# A nanobody against a cyanobacterial MerR regulatory protein

The surface covered by this nanobody lay near the amino terminus of a MerR regulatory protein from Cyanobacteriota, spanning short helices, strands and a connecting loop. Every structure and outcome here came from computation and is an unverified prediction.

Target sequence: MLKIGEAAAKSGLPVKTIRYYDDIGLLAPTVERSQSGYRLFLPQVVDRLAFIKRAQSLGLSLEEVKEILAVHDRGVLPCETVKGQIQDKIAQITEQIEQLNTLRTELQSVLSQWQEPAPEFVETTICPNLEAKRSF

Starting nanobody: QVQLVESGGGLVQAEGSLRLSCLVSGDIDDLDEVGWYRQAPGKQREFVARIDDLGRTWYADSVRGRFTISKDNSKKTLYLQMGSLQPEDTAVYYCRLDDLYDYWGQGTQVTVSS

In silico complex, binder last:
């Protein structure tokens, strides 16, 4: 069994981070409390922490990581769960790319239609080139 | 550097009460996992009570129901409320930080007269 300082040294994670992961239930099967309340970790916690770090580096949330670990803790390889979460992440990124492309096209359109407004329009508009009713 | 200063000890009659305090100072953010220990003459230091960052508590069987641990992170102070004190509770009481750091206070003497 490892104390939290040893788990931190072996995983390269701060003690506070390991404490937080345990508090939210990510480490549950690899952690016990001594009679005096110290956290004691199975050696396997080091690989579990490395998995959490890797999954987060790919943009998975801690809730998504918790789902993966729950499948693993039931004795099942979580590869289908991981695949599904990665597919969802790719779809989200693809949607964001499409939204940014649409925005880029809108900005290009504003510039392609750019006109010099008459100075007196300051009394009725902020910037005619950006307003829904384009007045020049 | 972290420093721990215990206070609140003294002489008390059996069945009396005392409240111990431990002020923590130095380069520390929060009192995440902290506890009380005691050492009677001729005996090894023994666990009394512990409180974690979520407020969960652990007590030695000999003090359960009589002692209450608490903390105040804003004041960086750990407390031990001791009730129904018995002569067997006579000891030097120490506070301690998380096992990552082996920091102990100087202790405060509690003496329970019969």
């Amino acid at each position: 069994m490892l104390k939290i300082g040893e788990a931190a040294a072996k995983s390269g994670l701060p003690v506070k981070t390991i404490r937080y992961y345990d508090d939210i239930g990510l480490l549950a099967p690899t952690v016990e409390r001594s009679q005096s309340g110290y956290r004691l970790f199975l050696p396997q916690v080091v690989d579990r922490l490395a998995f959490i770090k890797r999954a987060q580096s790919l943009g998975l949330s801690l809730e998504e990581v918790k789902e993966i670990l729950a499948v693993h803790d039931r004795g099942v390889l979580p590869c289908e769960t991981v695949k599904g979460q990665i597919q969802d992440k790719i779809a989200q990124i693809t949607e964001q790319i499409e939204q940014l492309n649409t925005l880029r096209t809108e900005l290009q359109s504003v510039l392609s239609q750019w006109q010099e407004p008459a100075p007196e329009f300051v009394e009725t508009t902020i910037c005619p080139n950006l307003e829904a009713k384009r007045s020049f | 550097q972290v420093q721990l200063v215990e206070s609140g000890g003294g002489l008390v009659q059996a069945e009396g009460s005392l409240r111990l305090s431990c002020l923590v100072s130095g380069d520390i953010d929060d009192l995440d996992e902290v506890g009380w220990y005691r050492q009677a003459p001729g005996k090894q230091r023994e666990f009394v009570a512990r409180i974690d960052d979520l407020g969960r508590t652990w007590y030695a069987d000999s003090v359960r129901g009589r002692f209450t641990i608490s903390k105040d992170n804003s004041k960086k102070t750990l407390y031990l409320q001791m009730g129904s004190l018995q002569p067997e509770d006579t000891a030097v009481y120490y506070c301690r930080l998380d096992d990552l750091y082996d920091y102990w206070g100087q202790g405060t003497q509690v003496t329970v007269s019969s």

Numbering runs sequentially along each chain. Each variant was made from, and compared with, the best design so far, called the template. All changes were in the nanobody.

## Arginine 56 to alanine, leucine 100 to tyrosine

Changing arginine 56 to alanine and leucine 100 to tyrosine was expected to help. In CDR2, Ala56 gave up a salt bridge to the target's Asp23 but avoided its like-charged Arg33 and Arg39. In CDR3, the larger Tyr100 kept leucine's packing against target Val15 and also reached Gly5. Either change could have been responsible, and both entered the template.

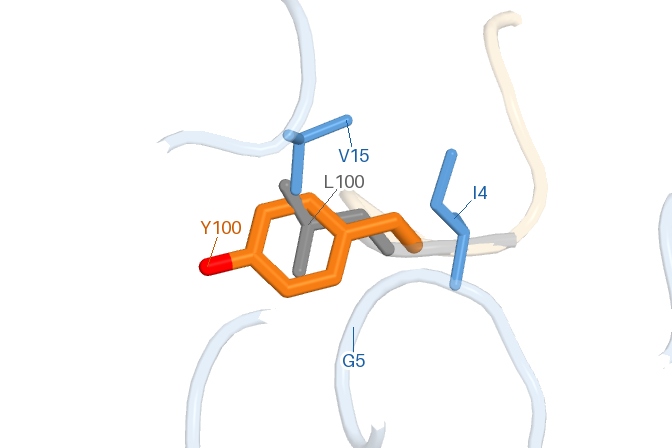
Leucine 100 to tyrosine near target Ile4, Gly5 and Val15, with the old side chain gray, the new orange and target residues blue. These views use one predicted model apiece and draw its polar contacts as dashes; a bond that most other predictions lack is treated as absent in the text.

## Tryptophan 58 to histidine

With tryptophan 58 changed to histidine, predicted binding was much weaker. This CDR2 tryptophan had rested against the target's Arg33, Ser36 and Gly37. The variant could not be placed reliably, perhaps because a smaller ring covered that loop poorly.

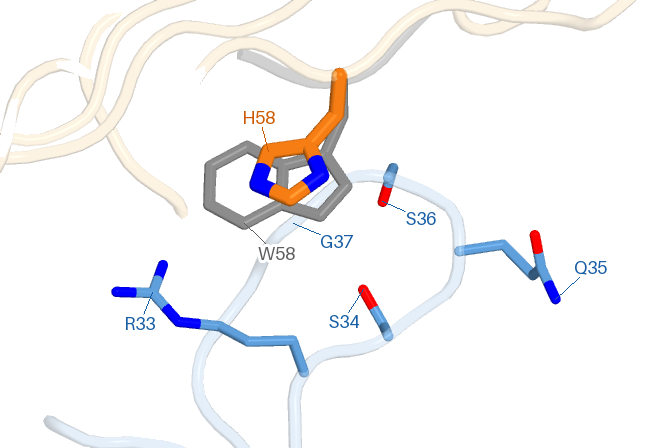
Tryptophan 58 to histidine, overlaid on the template's pose, beside target Arg33 through Gly37.

## Aspartate 52 to serine, aspartate 99 to tyrosine

Aspartate 52 to serine, with aspartate 99 to tyrosine, was predicted to impair binding severely. Asp52 in CDR2 had formed a salt bridge with target Arg33, while Asp99 in CDR3 lay against target Tyr38. No dependable pose emerged; losing negative charge on this basic surface may have contributed.

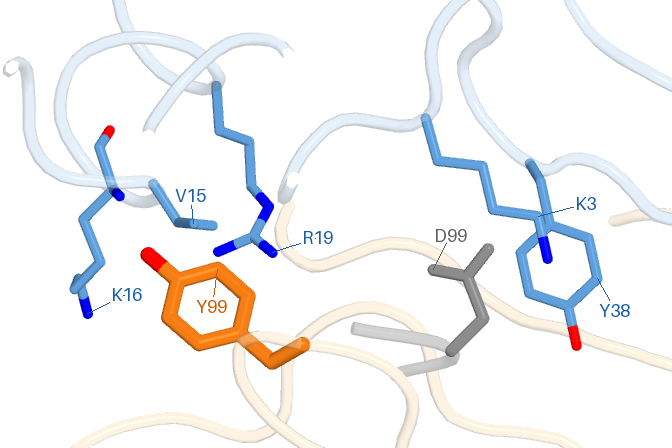
Aspartate 99 to tyrosine, overlaid on the template's pose, near target Arg19 and Tyr38.

## Tryptophan 58 to lysine

The predicted effect of tryptophan 58 to lysine was strongly negative, and the pose was uncertain. Like histidine, lysine lacked the broad face that had covered the target's Arg33, Ser36 and Gly37, suggesting that ring area mattered.

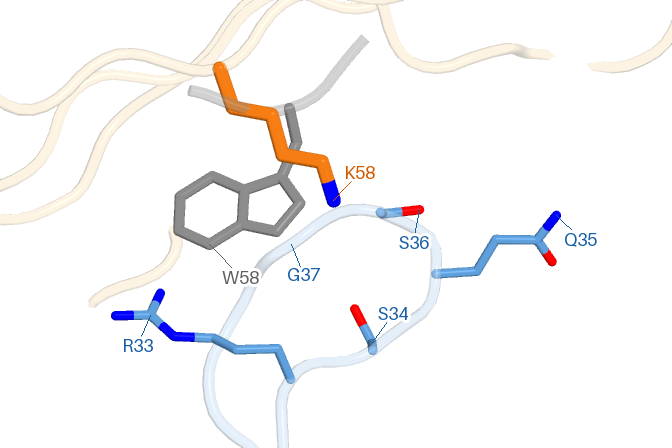
Tryptophan 58 to lysine beside target Arg33 through Gly37.

## Aspartate 52 to alanine, aspartate 53 to arginine

Aspartate 52 to alanine plus aspartate 53 to arginine was expected to hurt. These CDR2 acids had paired with the target's Arg33 and Arg39, respectively. Removing them and adding positive charge plausibly spoiled the match, though no reliable pose showed how.

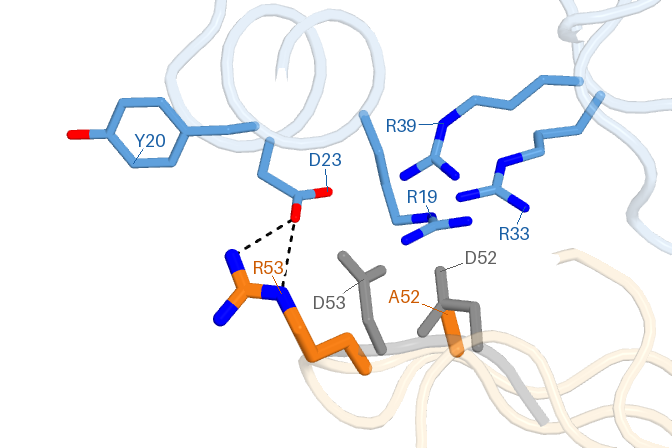
Aspartate 52 to alanine and aspartate 53 to arginine near target Arg19, Arg33 and Arg39.

## Arginine 50 to tyrosine, aspartate 53 to glutamate

Predicted binding was stronger with arginine 50 to tyrosine and aspartate 53 to glutamate. Tyr50 in CDR2 preserved packing against target Gly37 and Tyr38 without arginine's charge. The longer Glu53 kept the salt bridge to target Arg39 and now touched the like-charged Asp23.

Elsewhere, the binder's Tyr37 and Arg96 lost hydrogen bonds to target Tyr38, Asp98 gained a backbone hydrogen bond to target Arg19, and Tyr100 shifted from target Gly5 to Ala8. Both changes were kept, their contributions unresolved.

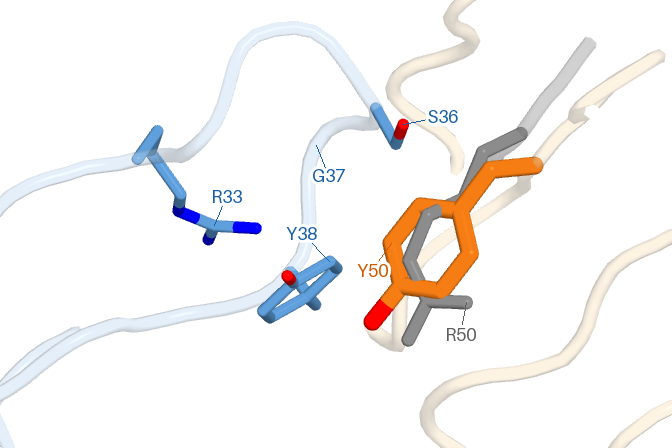
Arginine 50 to tyrosine beside target Arg33, Ser36, Gly37 and Tyr38.

## Glutamate 53 to tryptophan, aspartate 99 to glutamine

Changing glutamate 53 to tryptophan and aspartate 99 to glutamine was expected to hurt badly. In the template, these acids paired with the target's Arg39 and Arg19, respectively. Neutral replacements could not form salt bridges, which may explain why no convincing pose appeared.

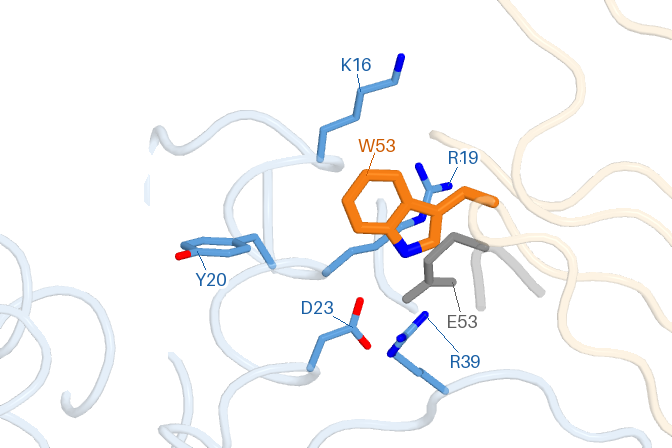
Glutamate 53 to tryptophan near target Arg19, Asp23 and Arg39.

## Aspartate 98 to valine

Aspartate 98 to valine was predicted to improve binding. This CDR3 position held target Arg19 through a backbone hydrogen bond both before and after, so the acid was apparently dispensable. The binder's Tyr50 also gained a hydrogen bond to target Arg33, although the contacts did not explain valine's role. Val98 was carried forward.

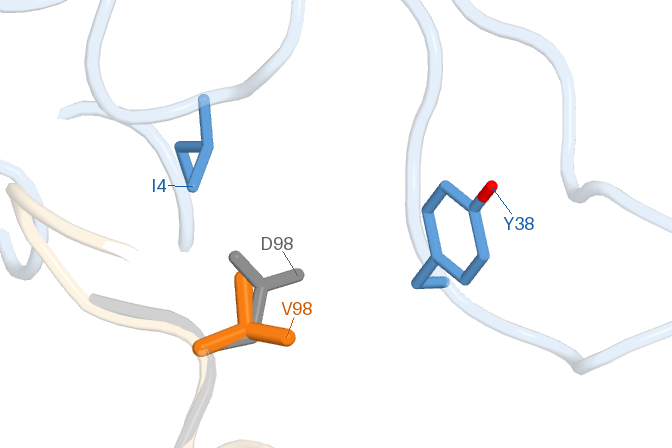
Aspartate 98 to valine near target Ile4 and Tyr38.

## Alanine 56 to arginine, arginine 96 to glutamate

For alanine 56 to arginine with arginine 96 to glutamate, the predicted effect was positive. Arg56 restored the salt bridge to target Asp23, despite nearby Arg33 and Arg39. In CDR3, Arg96 had touched target Tyr38 and sat near the like-charged Lys3; Glu96 only grazed Lys3, presumably relieving repulsion. Tyr50 lost its hydrogen bond to target Arg33. The pair joined the template, with neither change tested alone.

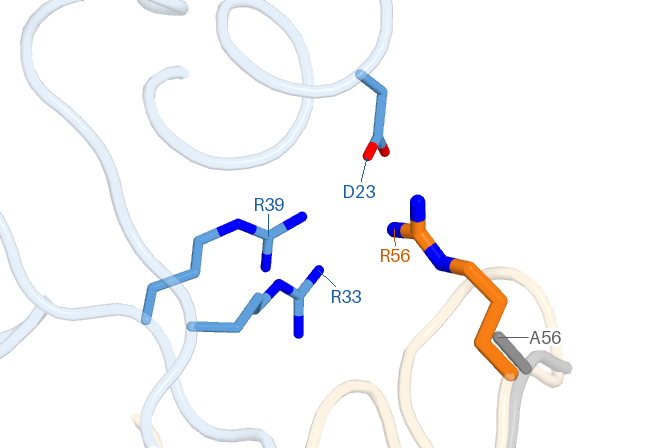
Alanine 56 to arginine near target Asp23, Arg33 and Arg39.

## Arginine 56 to leucine

Arginine 56 to leucine made predicted binding far weaker. The salt bridge to target Asp23 vanished, and leucine found no lasting contact. That bridge probably mattered in this template, although alanine had been tolerated earlier alongside a different set of residues.

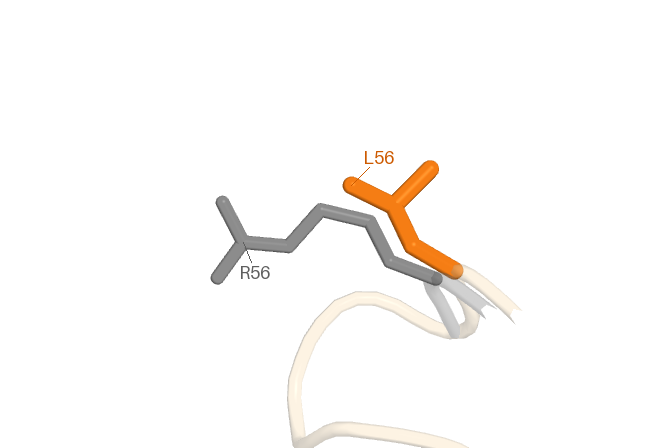
Arginine 56 to leucine, with the old binder overlaid on the new pose and no target residue near enough to draw.

## Valine 98 to threonine, tyrosine 100 to threonine

Valine 98 to threonine, together with tyrosine 100 to threonine, was predicted to impair binding greatly. Val98 had supplied the backbone bond to target Arg19, and Tyr100 had covered target Ala8, Ala9 and Val15. Threonine may have been too small for that nonpolar patch, but the pose was unresolved and either change could have contributed.

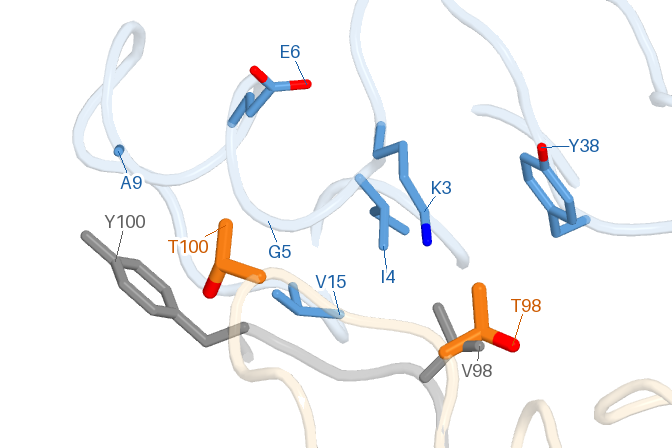
Valine 98 and tyrosine 100 to threonine, overlaid on the template's pose, near target Ala9, Val15 and Tyr38.

## Aspartate 32 to glutamine, tyrosine 50 to aspartate

Aspartate 32 to glutamine and tyrosine 50 to aspartate had a sharply negative predicted effect. Asp32 in CDR1 had bridged the target's Lys16 and Arg19, while Tyr50 lay along its Ser36, Gly37 and Tyr38. With no trustworthy pose, lost charge pairing and lost packing both remained possible causes.

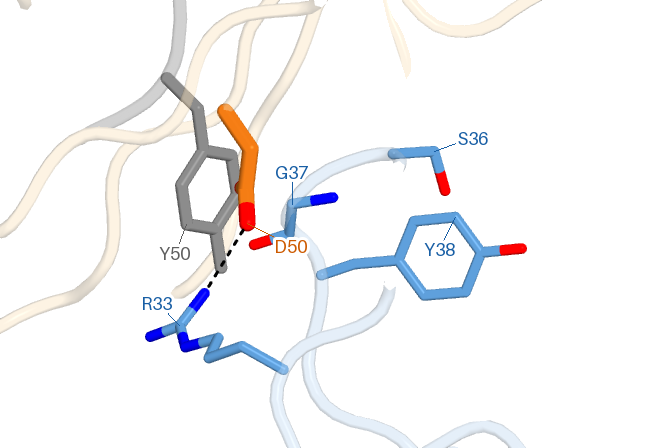
Tyrosine 50 to aspartate beside target Ser36, Gly37 and Tyr38.

## Aspartate 32 to tyrosine, aspartate 99 to valine

Predicted binding was much weaker with aspartate 32 to tyrosine and aspartate 99 to valine. Both acids had paired with target Arg19, and Asp32 also with Lys16. The variant lacked a credible pose, consistent with those basic residues needing acidic partners.

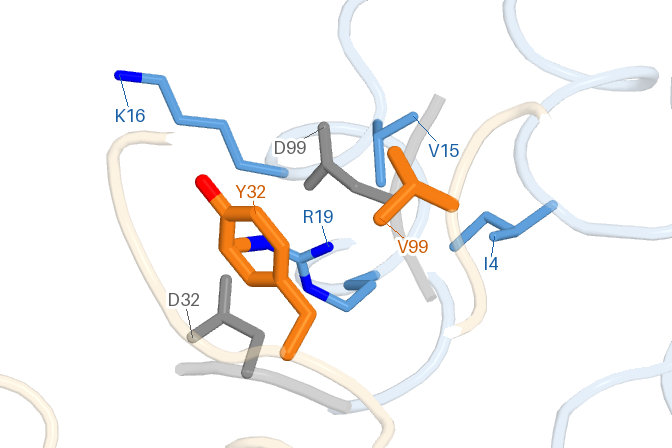
Aspartate 32 to tyrosine and aspartate 99 to valine near target Lys16 and Arg19.

## Tyrosine 50 to glycine, valine 98 to glutamate

Tyrosine 50 to glycine with valine 98 to glutamate was expected to hurt substantially. Glycine removed the side chain covering target Ser36 through Tyr38, and glutamate put an acid where a backbone bond to target Arg19 had sufficed. The placement was uncertain, and the effects could not be separated.

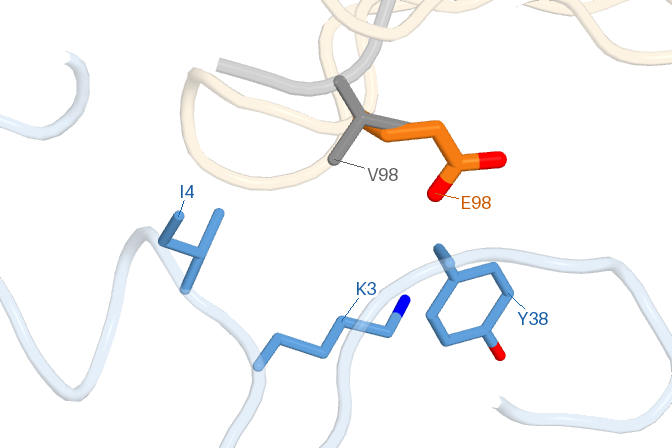
Valine 98 to glutamate near target Lys3, Ile4 and Tyr38.

## Aspartate 52 to glutamate, tryptophan 58 to threonine

The predicted effect of aspartate 52 to glutamate plus tryptophan 58 to threonine was heavily negative. Glu52 retained the salt bridge to target Arg33 but approached the like-charged Asp23. Thr58 merely brushed target Gln35, Ser36 and Gly37, lacking tryptophan's close packing. Repulsion and poorer coverage may both have counted.

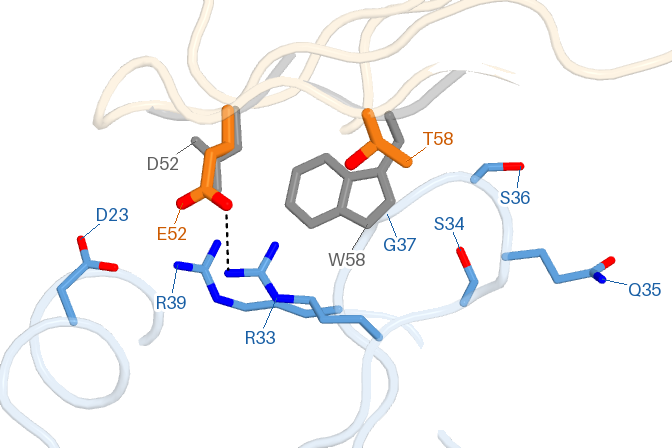
Aspartate 52 to glutamate and tryptophan 58 to threonine near target Asp23 and Arg33 through Gly37.

## Aspartate 29 to valine, tyrosine 100 to histidine

Aspartate 29 to valine with tyrosine 100 to histidine was predicted to impair binding markedly. Asp29 in CDR1 had only skimmed target Lys16, whereas Tyr100 packed against target Ala8, Ala9 and Val15. Histidine perhaps suited that patch poorly, but without a reliable pose or separate tests, the cause stayed open.

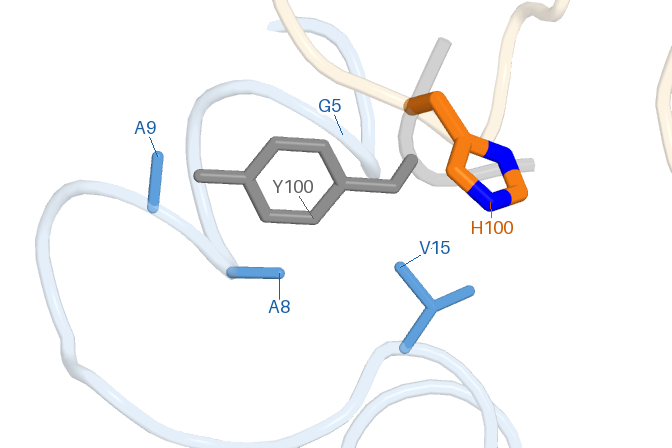
Tyrosine 100 to histidine near target Gly5, Ala8, Ala9 and Val15.

## What this target wants from a binder

The best design differed from the start by carrying Tyr50, Glu53, Glu96, Val98 and Tyr100, with Arg56 restored. Its predicted binding was far stronger, and its modelled interface was moderately confident.

Final nanobody: QVQLVESGGGLVQAEGSLRLSCLVSGDIDDLDEVGWYRQAPGKQREFVAYIDELGRTWYADSVRGRFTISKDNSKKTLYLQMGSLQPEDTAVYYCELVDYYDYWGQGTQVTVSS

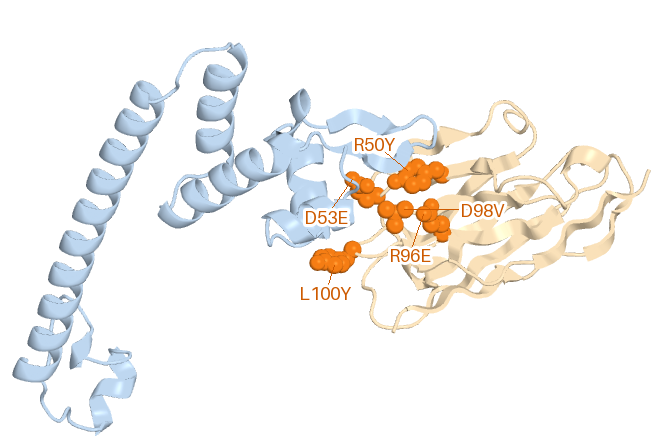
The final complex, with the target pale blue, the nanobody pale orange and side chains differing from the start as orange spheres.

The predictions favored acids facing the target's basic residues: binder Asp30 and Asp32 at Lys16; Asp32, Glu33 and Asp99 at Arg19; Asp52 at Arg33; Glu33 and Glu53 at Arg39; and Asp102 at Lys3. Binder Arg56 answered the target's Asp23, while position 98 did better with valine than aspartate.

They also favored broad aromatic side chains: binder Trp58 and Tyr50 over the target's stretch from Arg33 to Tyr38, and Tyr100 over its Ala8, Ala9 and Val15. They argued against replacing Trp58 or putting leucine at 56, both tested alone. Paired changes suggested, less firmly, avoiding small side chains at 50 and 100 and the loss of acids at 32, 52, 53 and 99.